Biochemist: The target is a CHRD domain-containing protein from Trinickia, or possibly one domain of it: MQVIRKLSMAVLFSVMATGVAHAEQVVFKANLEPSTEVPPTTSKGSGKVDATLDTSTKLFKWKVSYEGLTGPATAAHFHGPAPVGQNAGPVIPVKVPEAPSGSVSGEQTLTDAQVSDLETAKWYFNVHTAKNKGGEIRGQLMPGH

The starting design is a 69-residue minibinder: MTLEEQAAELRALMVEIQKTYANILEKLHKLGKTEETEAARRRARRMYHRAMDGAQEELRKVEKKIAAQ

Modelled complex:
Amino acid sequence: MQVIRKLSMAVLFSVMATGVAHAEQVVFKANLEPSTEVPPTTSKGSGKVDATLDTSTKLFKWKVSYEGLTGPATAAHFHGPAPVGQNAGPVIPVKVPEAPSGSVSGEQTLTDAQVSDLETAKWYFNVHTAKNKGGEIRGQLMPGH
Amino acid sequence: MTLEEQAAELRALMVEIQKTYANILEKLHKLGKTEETEAARRRARRMYHRAMDGAQEELRKVEKKIAAQ
Repeated sequence: MQVIRKLSMAVLFSVMATGVAHAEQVVFKANLEPSTEVPPTTSKGSGKVDATLDTSTKLFKWKVSYEGLTGPATAAHFHGPAPVGQNAGPVIPVKVPEAPSGSVSGEQTLTDAQVSDLETAKWYFNVHTAKNKGGEIRGQLMPGH
Repeated sequence: MTLEEQAAELRALMVEIQKTYANILEKLHKLGKTEETEAARRRARRMYHRAMDGAQEELRKVEKKIAAQ
């Protein structure tokens, strides 16, 4: 009984190790909205973040776009850890076009703590403007798809 | 209820959907990565997307009516 189960577990581990295809990419998305900023803004702007995390390498890749800001973007960041409705410090500064609309891609290898925060939906992204120095549009990074 | 109040209520619902999903992810994270918790993550993700898609569609309808005023 126990010997057979131990061998079966060892075979499963070997198959899992040789089948690196189960080193998963987790997809994250955020919709950037004025109403989710803290405090909320009256902007007409919007944006999105599409991102992936490779859980074996901890490589985090993102694409950000935004439009309709009240003025040129002055800064943008991933922030965390914080749940929806709370603010946190910047974790990754993201250089974006200094314009009311723009897009950018980037990547960074994360620490274990950052992976844990991201996988439990404790990161958000926001874009700052001169009118909204604390942030004009914001969205929580939610695992999905 | 005014259209503006309906939109505000839908936005509040979407926040609650996100909070609920995040709480589930936190609990599953504490349990570790197993076949059972991975299946639970997939179920939670599907329910989250269905709830959010539904709320977003209703919000879009309300916002379209507001814009037509």

Where do they meet?

Structural biologist: Two binder helices lie against the target's C-terminal loop, Met142 to His145. The first helix also reaches target Val84 and Lys122 in loops, and Ser116 and Thr120 in a helix. All structures and binding effects here are computed, not measured.

Biochemist: Should I expect Gln18Ile in the binder to boost binding?

Structural biologist: No, expect a steep decline. Gln18, in the first helix, rests against target Met142, whereas the isoleucine variant cannot be placed reliably. A side chain that branches near the backbone may fit poorly where flexible glutamine sits.

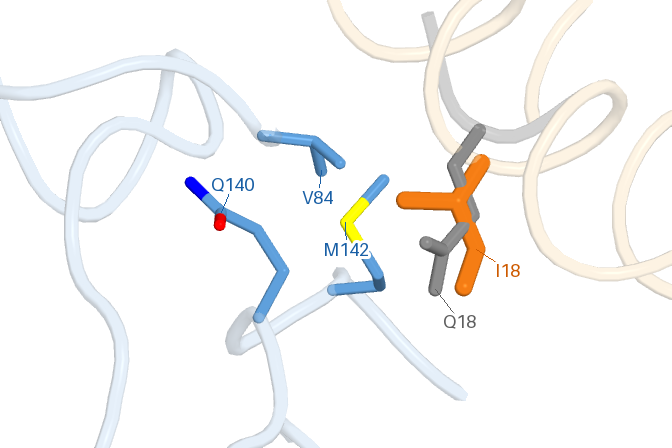
Gln18Ile, with the old side chain in gray, the new one in orange, and target Val84, Gln140 and Met142 in blue. Dashes in these pictures mark polar contacts in a single prediction; the discussion ignores those that don't recur across predictions.

Biochemist: What is the expected binding outcome of His49Arg?

Structural biologist: Probably diminished binding. His49, in the second helix, touches target Gly144 and His145 and hydrogen-bonds to the His145 backbone. Arginine keeps the packing but loses the bond, and the binder shifts, parting its Tyr21 from target Met142. Either loss could contribute.

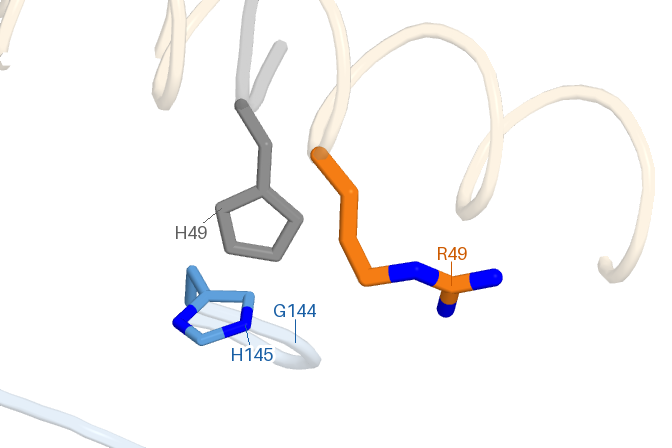
His49Arg beside target Gly144 and His145.

Biochemist: Tell me if Arg45Pro compromises binding.

Structural biologist: No, predicted binding is about the same, so the starting design stays. Both residues meet target Gly144 from the second helix, although the pose shifts and binder His49 loses its hydrogen bond. Proline usually strains a helix, and the contacts don't explain why it is tolerated.

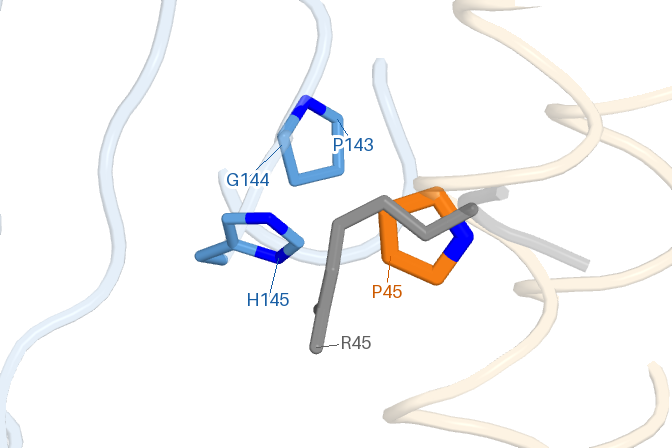
Arg45Pro near target Pro143, Gly144 and His145, with the old binder laid onto the new pose.

Biochemist: Should Leu25Lys be avoided?

Structural biologist: Yes, predicted binding drops sharply. Leu25, in the first helix, lies against target Pro143, and with lysine no dependable pose emerges. A charge is probably costly beside that nonpolar ring.

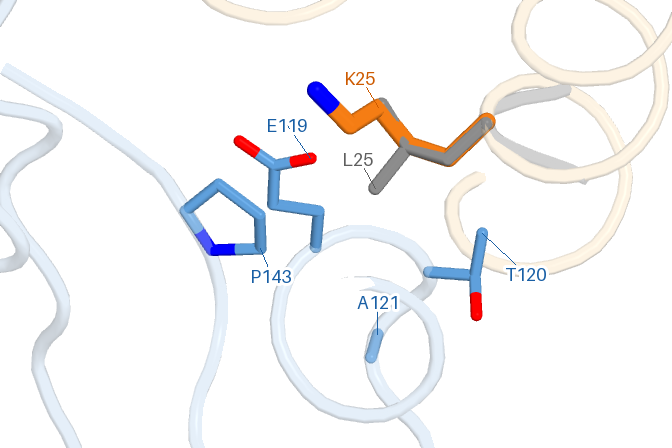
Leu25Lys laid onto the earlier pose, near target Glu119, Thr120, Ala121 and Pro143.

Biochemist: Would the His29Trp variant bind better or worse than the best design so far?

Structural biologist: Worse, by prediction. His29, in the first helix, touches target Ser116 and Thr120 and hydrogen-bonds to the serine. The variant's placement is uncertain, but tryptophan may be too bulky to reproduce that polar fit.

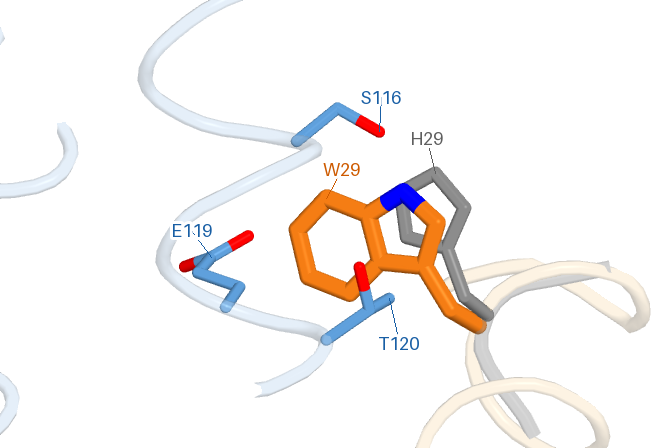
His29Trp laid onto the earlier pose, near target Ser116, Glu119 and Thr120.

Biochemist: Might the Tyr48Ile variant bind more poorly?

Structural biologist: Yes, poorer binding is expected. Tyr48, in the second helix, leans on target Met142, while isoleucine leaves the pose unresolved. Aromatic rings pair well with methionine, and the shorter side chain may not reach it.

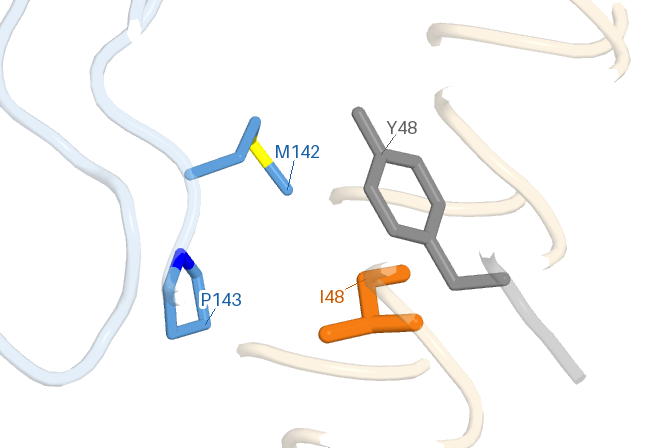
Tyr48Ile beside target Met142 and Pro143.

Biochemist: Should I expect a boost from His49Ser?

Structural biologist: No, expect little change, and it isn't kept. Serine trades histidine's contacts for a hydrogen bond to the backbone of target Pro143. The shifted binder loses packing from its Gln18 and Tyr21 to target Met142, and from its Lys19 to target Val84. New contacts with target Ser35, Thr36 and Pro83 may compensate.

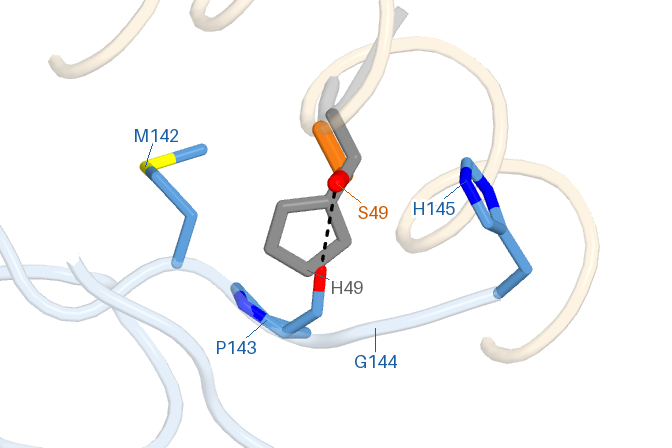
His49Ser near target Met142 through His145, with the old binder laid onto the new pose.

Biochemist: What outcome is expected for Leu25Gln?

Structural biologist: Probably diminished binding. The binder adopts a different pose, in which glutamine only grazes target Glu119 and Thr120 instead of covering Pro143. Together with the lysine result, this suggests a preference for a nonpolar side chain here.

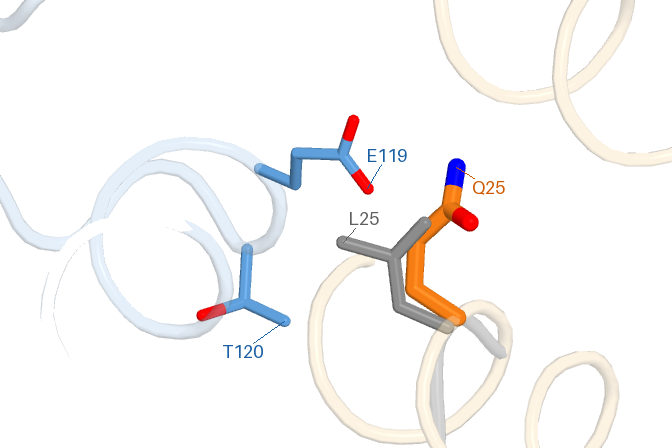
Leu25Gln near target Glu119 and Thr120, with the old binder laid onto the new pose.

Biochemist: Tell me whether Arg45Ile compromises binding.

Structural biologist: Yes, predicted binding is compromised. Isoleucine meets target Pro143 rather than Gly144, and the binder shifts. Its Gln18 and Tyr21 both leave target Met142, and Tyr21 loses a hydrogen bond to the Pro143 backbone. Those losses may matter more than isoleucine's own fit.

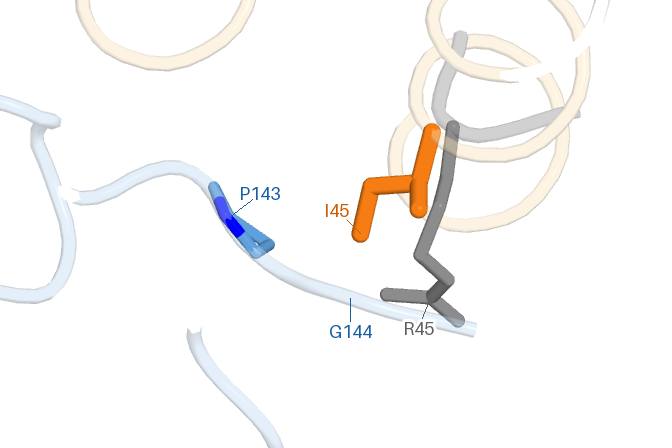
Arg45Ile near target Pro143 and Gly144, with the old binder laid onto the new pose.

Biochemist: Is Ala22Leu a substitution to avoid?

Structural biologist: Yes, computed binding falls a long way. Ala22, in the first helix, just brushes target Thr120 and Ala121, and leucine yields no trustworthy pose. Light contact need not mean spare room, and a larger side chain probably wedges the surfaces apart.

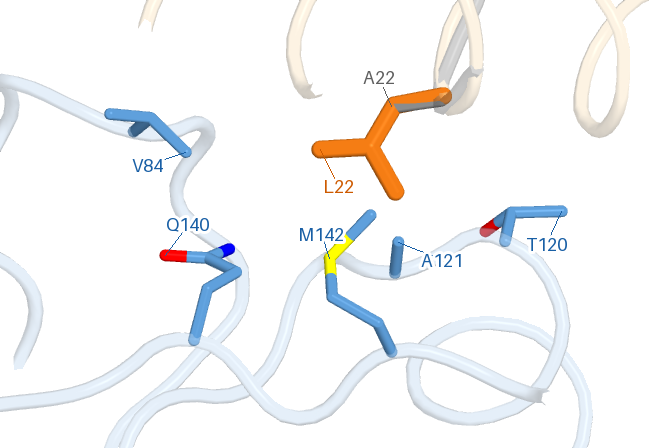
Ala22Leu laid onto the earlier pose, among target Val84, Thr120, Ala121, Gln140 and Met142.

Biochemist: Would Tyr21Asp bind better or worse than the best design so far?

Structural biologist: It is predicted to be far worse. From the first helix, Tyr21 covers target Met142 and Pro143 and hydrogen-bonds to the latter's backbone. Aspartate gives no settled pose, plausibly because it puts a short, charged group against a nonpolar patch.

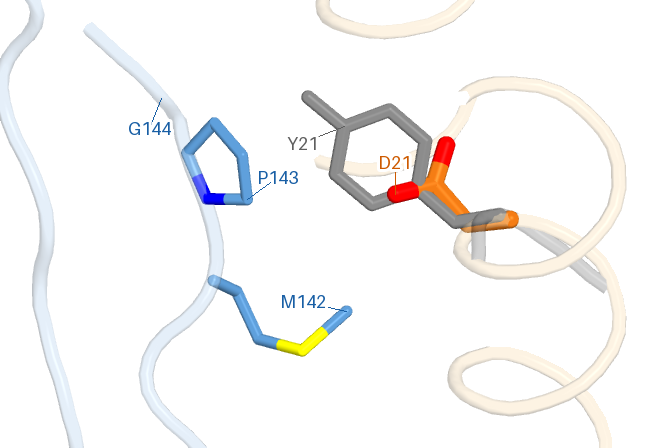
Tyr21Asp laid onto the earlier pose, near target Met142, Pro143 and Gly144.

Biochemist: Might Lys19Tyr weaken binding?

Structural biologist: Yes, much poorer binding is expected. Lys19, in the first helix, lies along target Val84, and the tyrosine variant cannot be positioned with confidence. A rigid ring may not fit that loop as a flexible chain does.

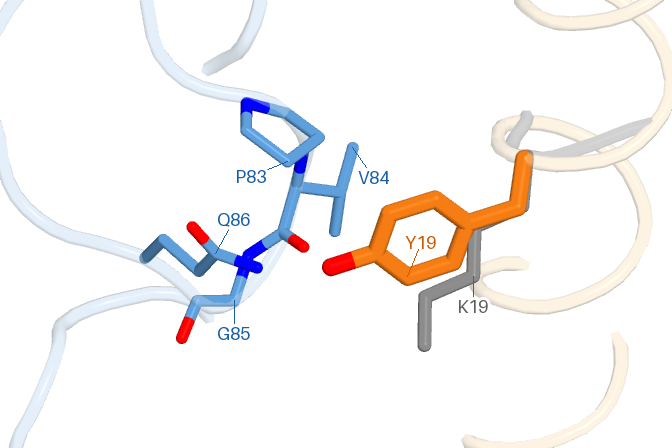
Lys19Tyr laid onto the earlier pose, near target Pro83, Val84, Gly85 and Gln86.

Biochemist: Should I expect Gln56Glu to boost binding?

Structural biologist: Yes, a boost is likely, and this becomes the best design so far. The substitution adds a negative charge to the second helix, yet both side chains merely skim target Asn31. The contacts at this step don't explain the gain.

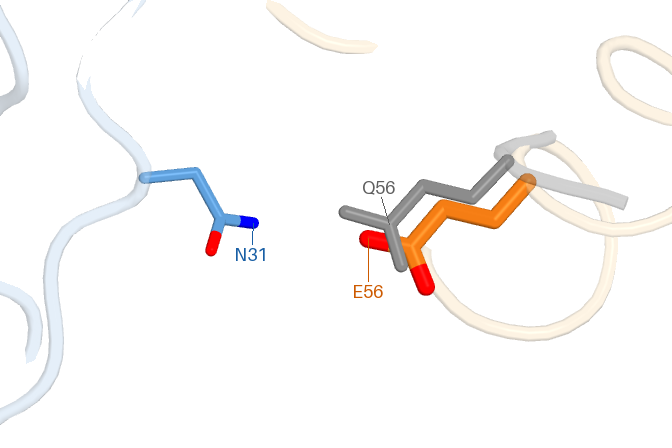
Gln56Glu beside target Asn31.

Biochemist: With Glu56 in place, what is the expected outcome of Lys33Glu?

Structural biologist: Probably diminished binding, so lysine stays. Lys33, in a binder loop, makes slight contact with target Glu119, whereas glutamate finds no lasting partner. Reversing the charge may turn a weak attraction into repulsion.

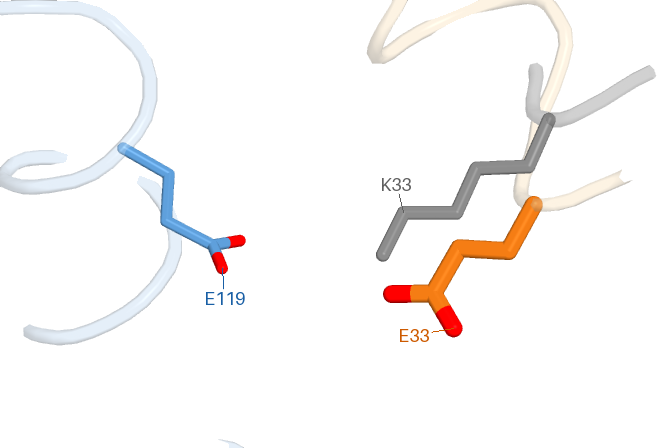
Lys33Glu beside target Glu119.

Biochemist: Tell me if Tyr21Leu compromises binding.

Structural biologist: It doesn't; it is predicted to strengthen it and is carried forward. Leucine still covers target Met142 and Pro143, without tyrosine's hydrogen bond. As the pose shifts, binder Arg45 moves from target Gly144 to Pro143, and binder His49 bonds to the Pro143 backbone. Binder Leu25 and His29 lose their packing against target Pro143 and Ser116, respectively. Nonpolar coverage seems to be what position 21 needs.

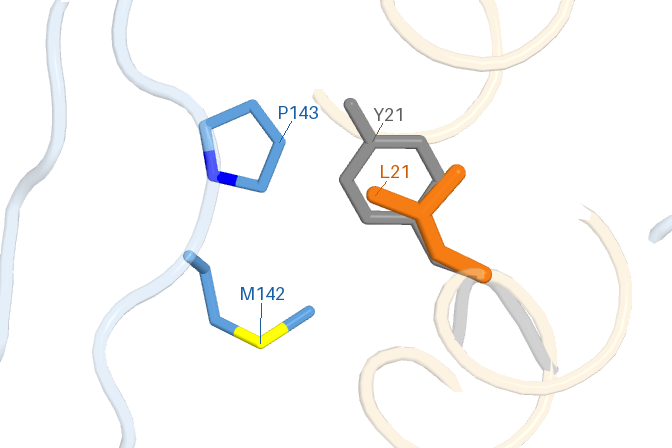
Tyr21Leu near target Met142 and Pro143, with the old binder laid onto the new pose.

Biochemist: Should Met14Lys be avoided?

Structural biologist: No, it boosts predicted binding and is kept. Met14, in the first helix, has no consistent target contact, but lysine forms a salt bridge with target Glu33, replacing one from binder Arg11. The pose shifts, and binder Leu25 regains target Pro143. The gain may come from a better placed charge pair, the restored packing, or both.

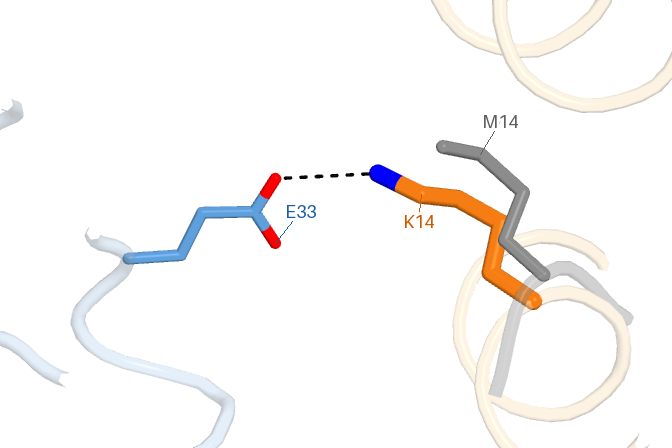
Met14Lys beside target Glu33.

Biochemist: Would Arg45Val bind better or worse than the best design so far?

Structural biologist: Better, by prediction, so valine is adopted. Both residues sit against target Pro143, so the contacts offer no clear reason. A compact nonpolar group may suit the ring better than a long, charged one.

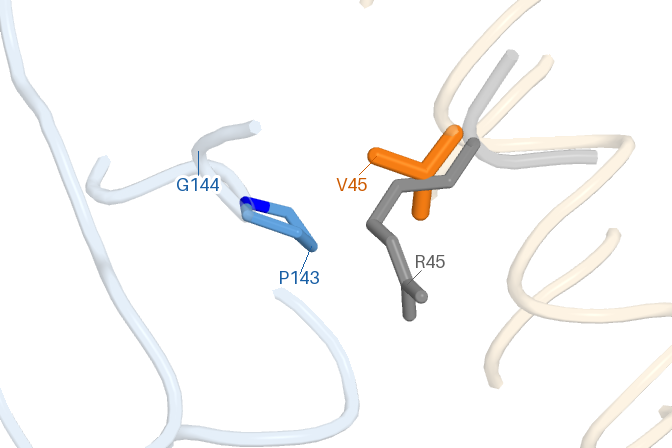
Arg45Val beside target Pro143 and Gly144.

Biochemist: Might Val45Ile then bind more poorly?

Structural biologist: No, predicted binding is similar, and valine stays. Either side chain meets target Pro143. Isoleucine fares worse than arginine in the starting design, so its effect appears to depend on the surrounding residues and pose.

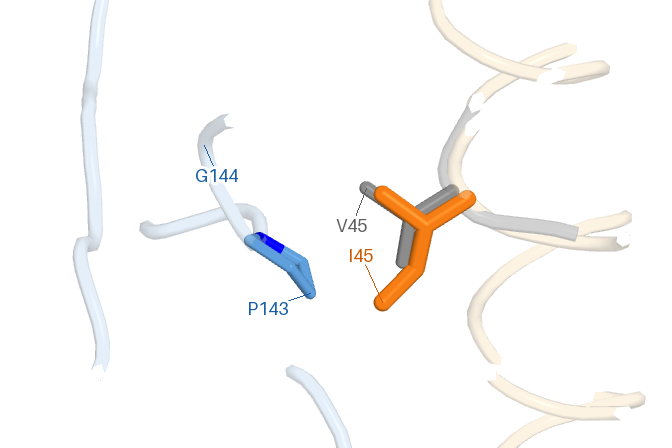
Val45Ile beside target Pro143 and Gly144.

Biochemist: Should I expect Leu21Gln to improve binding?

Structural biologist: No, expect a decline. Glutamine keeps target Met142 but loses Pro143. Binder Val15 and Val45 gain contacts with target Val84 and Gly144, respectively, while binder Glu38 approaches the like charge of target Glu24. Reduced nonpolar coverage and that repulsion may outweigh the additions.

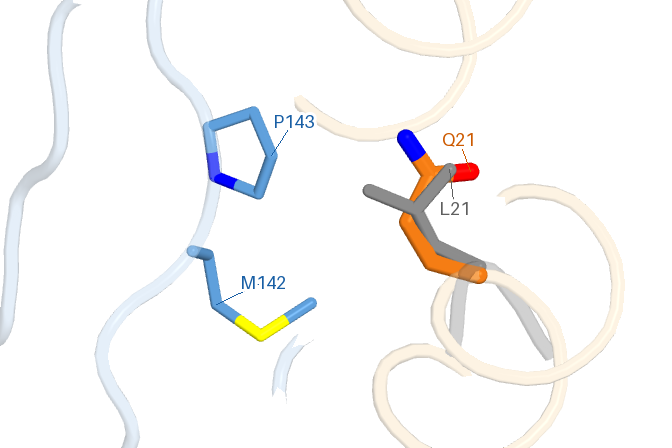
Leu21Gln beside target Met142 and Pro143.

Biochemist: Which design is best overall?

Structural biologist: The one carrying Met14Lys, Tyr21Leu, Arg45Val and Gln56Glu: MTLEEQAAELRALKVEIQKTLANILEKLHKLGKTEETEAARRRAVRMYHRAMDGAEEELRKVEKKIAAQ

It is predicted to bind far better than the start, with a confidently modelled interface. In this complex, binder Lys33 forms a salt bridge with target Glu119, and binder Glu56 hydrogen-bonds to target Asn31, though it also lies near the like-charged target Glu33.

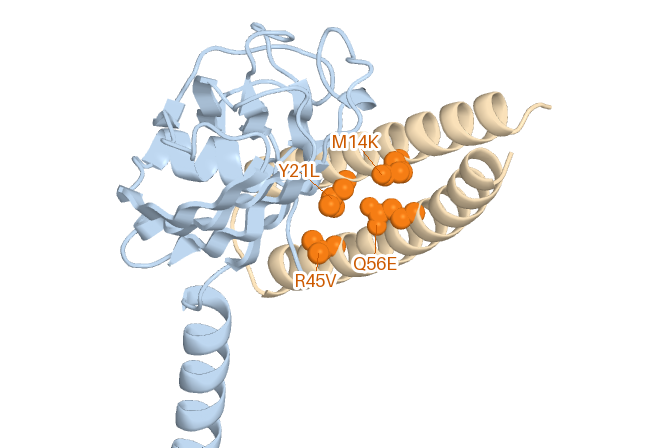
The final complex, with the target in pale blue, the binder in pale orange, and side chains that differ from the start as orange spheres.

Biochemist: So what does this target want from a binder?

Structural biologist: The predictions favor close, largely nonpolar packing around target Met142 and Pro143. The binder supplies it with leucines at 21 and 25, an aromatic ring at 48, glutamine at 18 and, in the final setting, valine or isoleucine at 45. They also favor a small residue at binder position 22 and flexible Lys19 against target Val84.

Around that core, they favor complementary charges, with binder Lys14, Glu26 and Lys33 facing target Glu33, Lys122 and Glu119, respectively, although no step tests Glu26. Binder His29, His49 and Glu56 add hydrogen bonds to target Ser116, the Pro143 backbone and Asn31.

On the binder, the predictions argue against charged or amide side chains at 21 and 25, bulky replacements at 19, 22 and 29, isoleucine at 18 or 48, arginine at 49 and a negative charge at 33.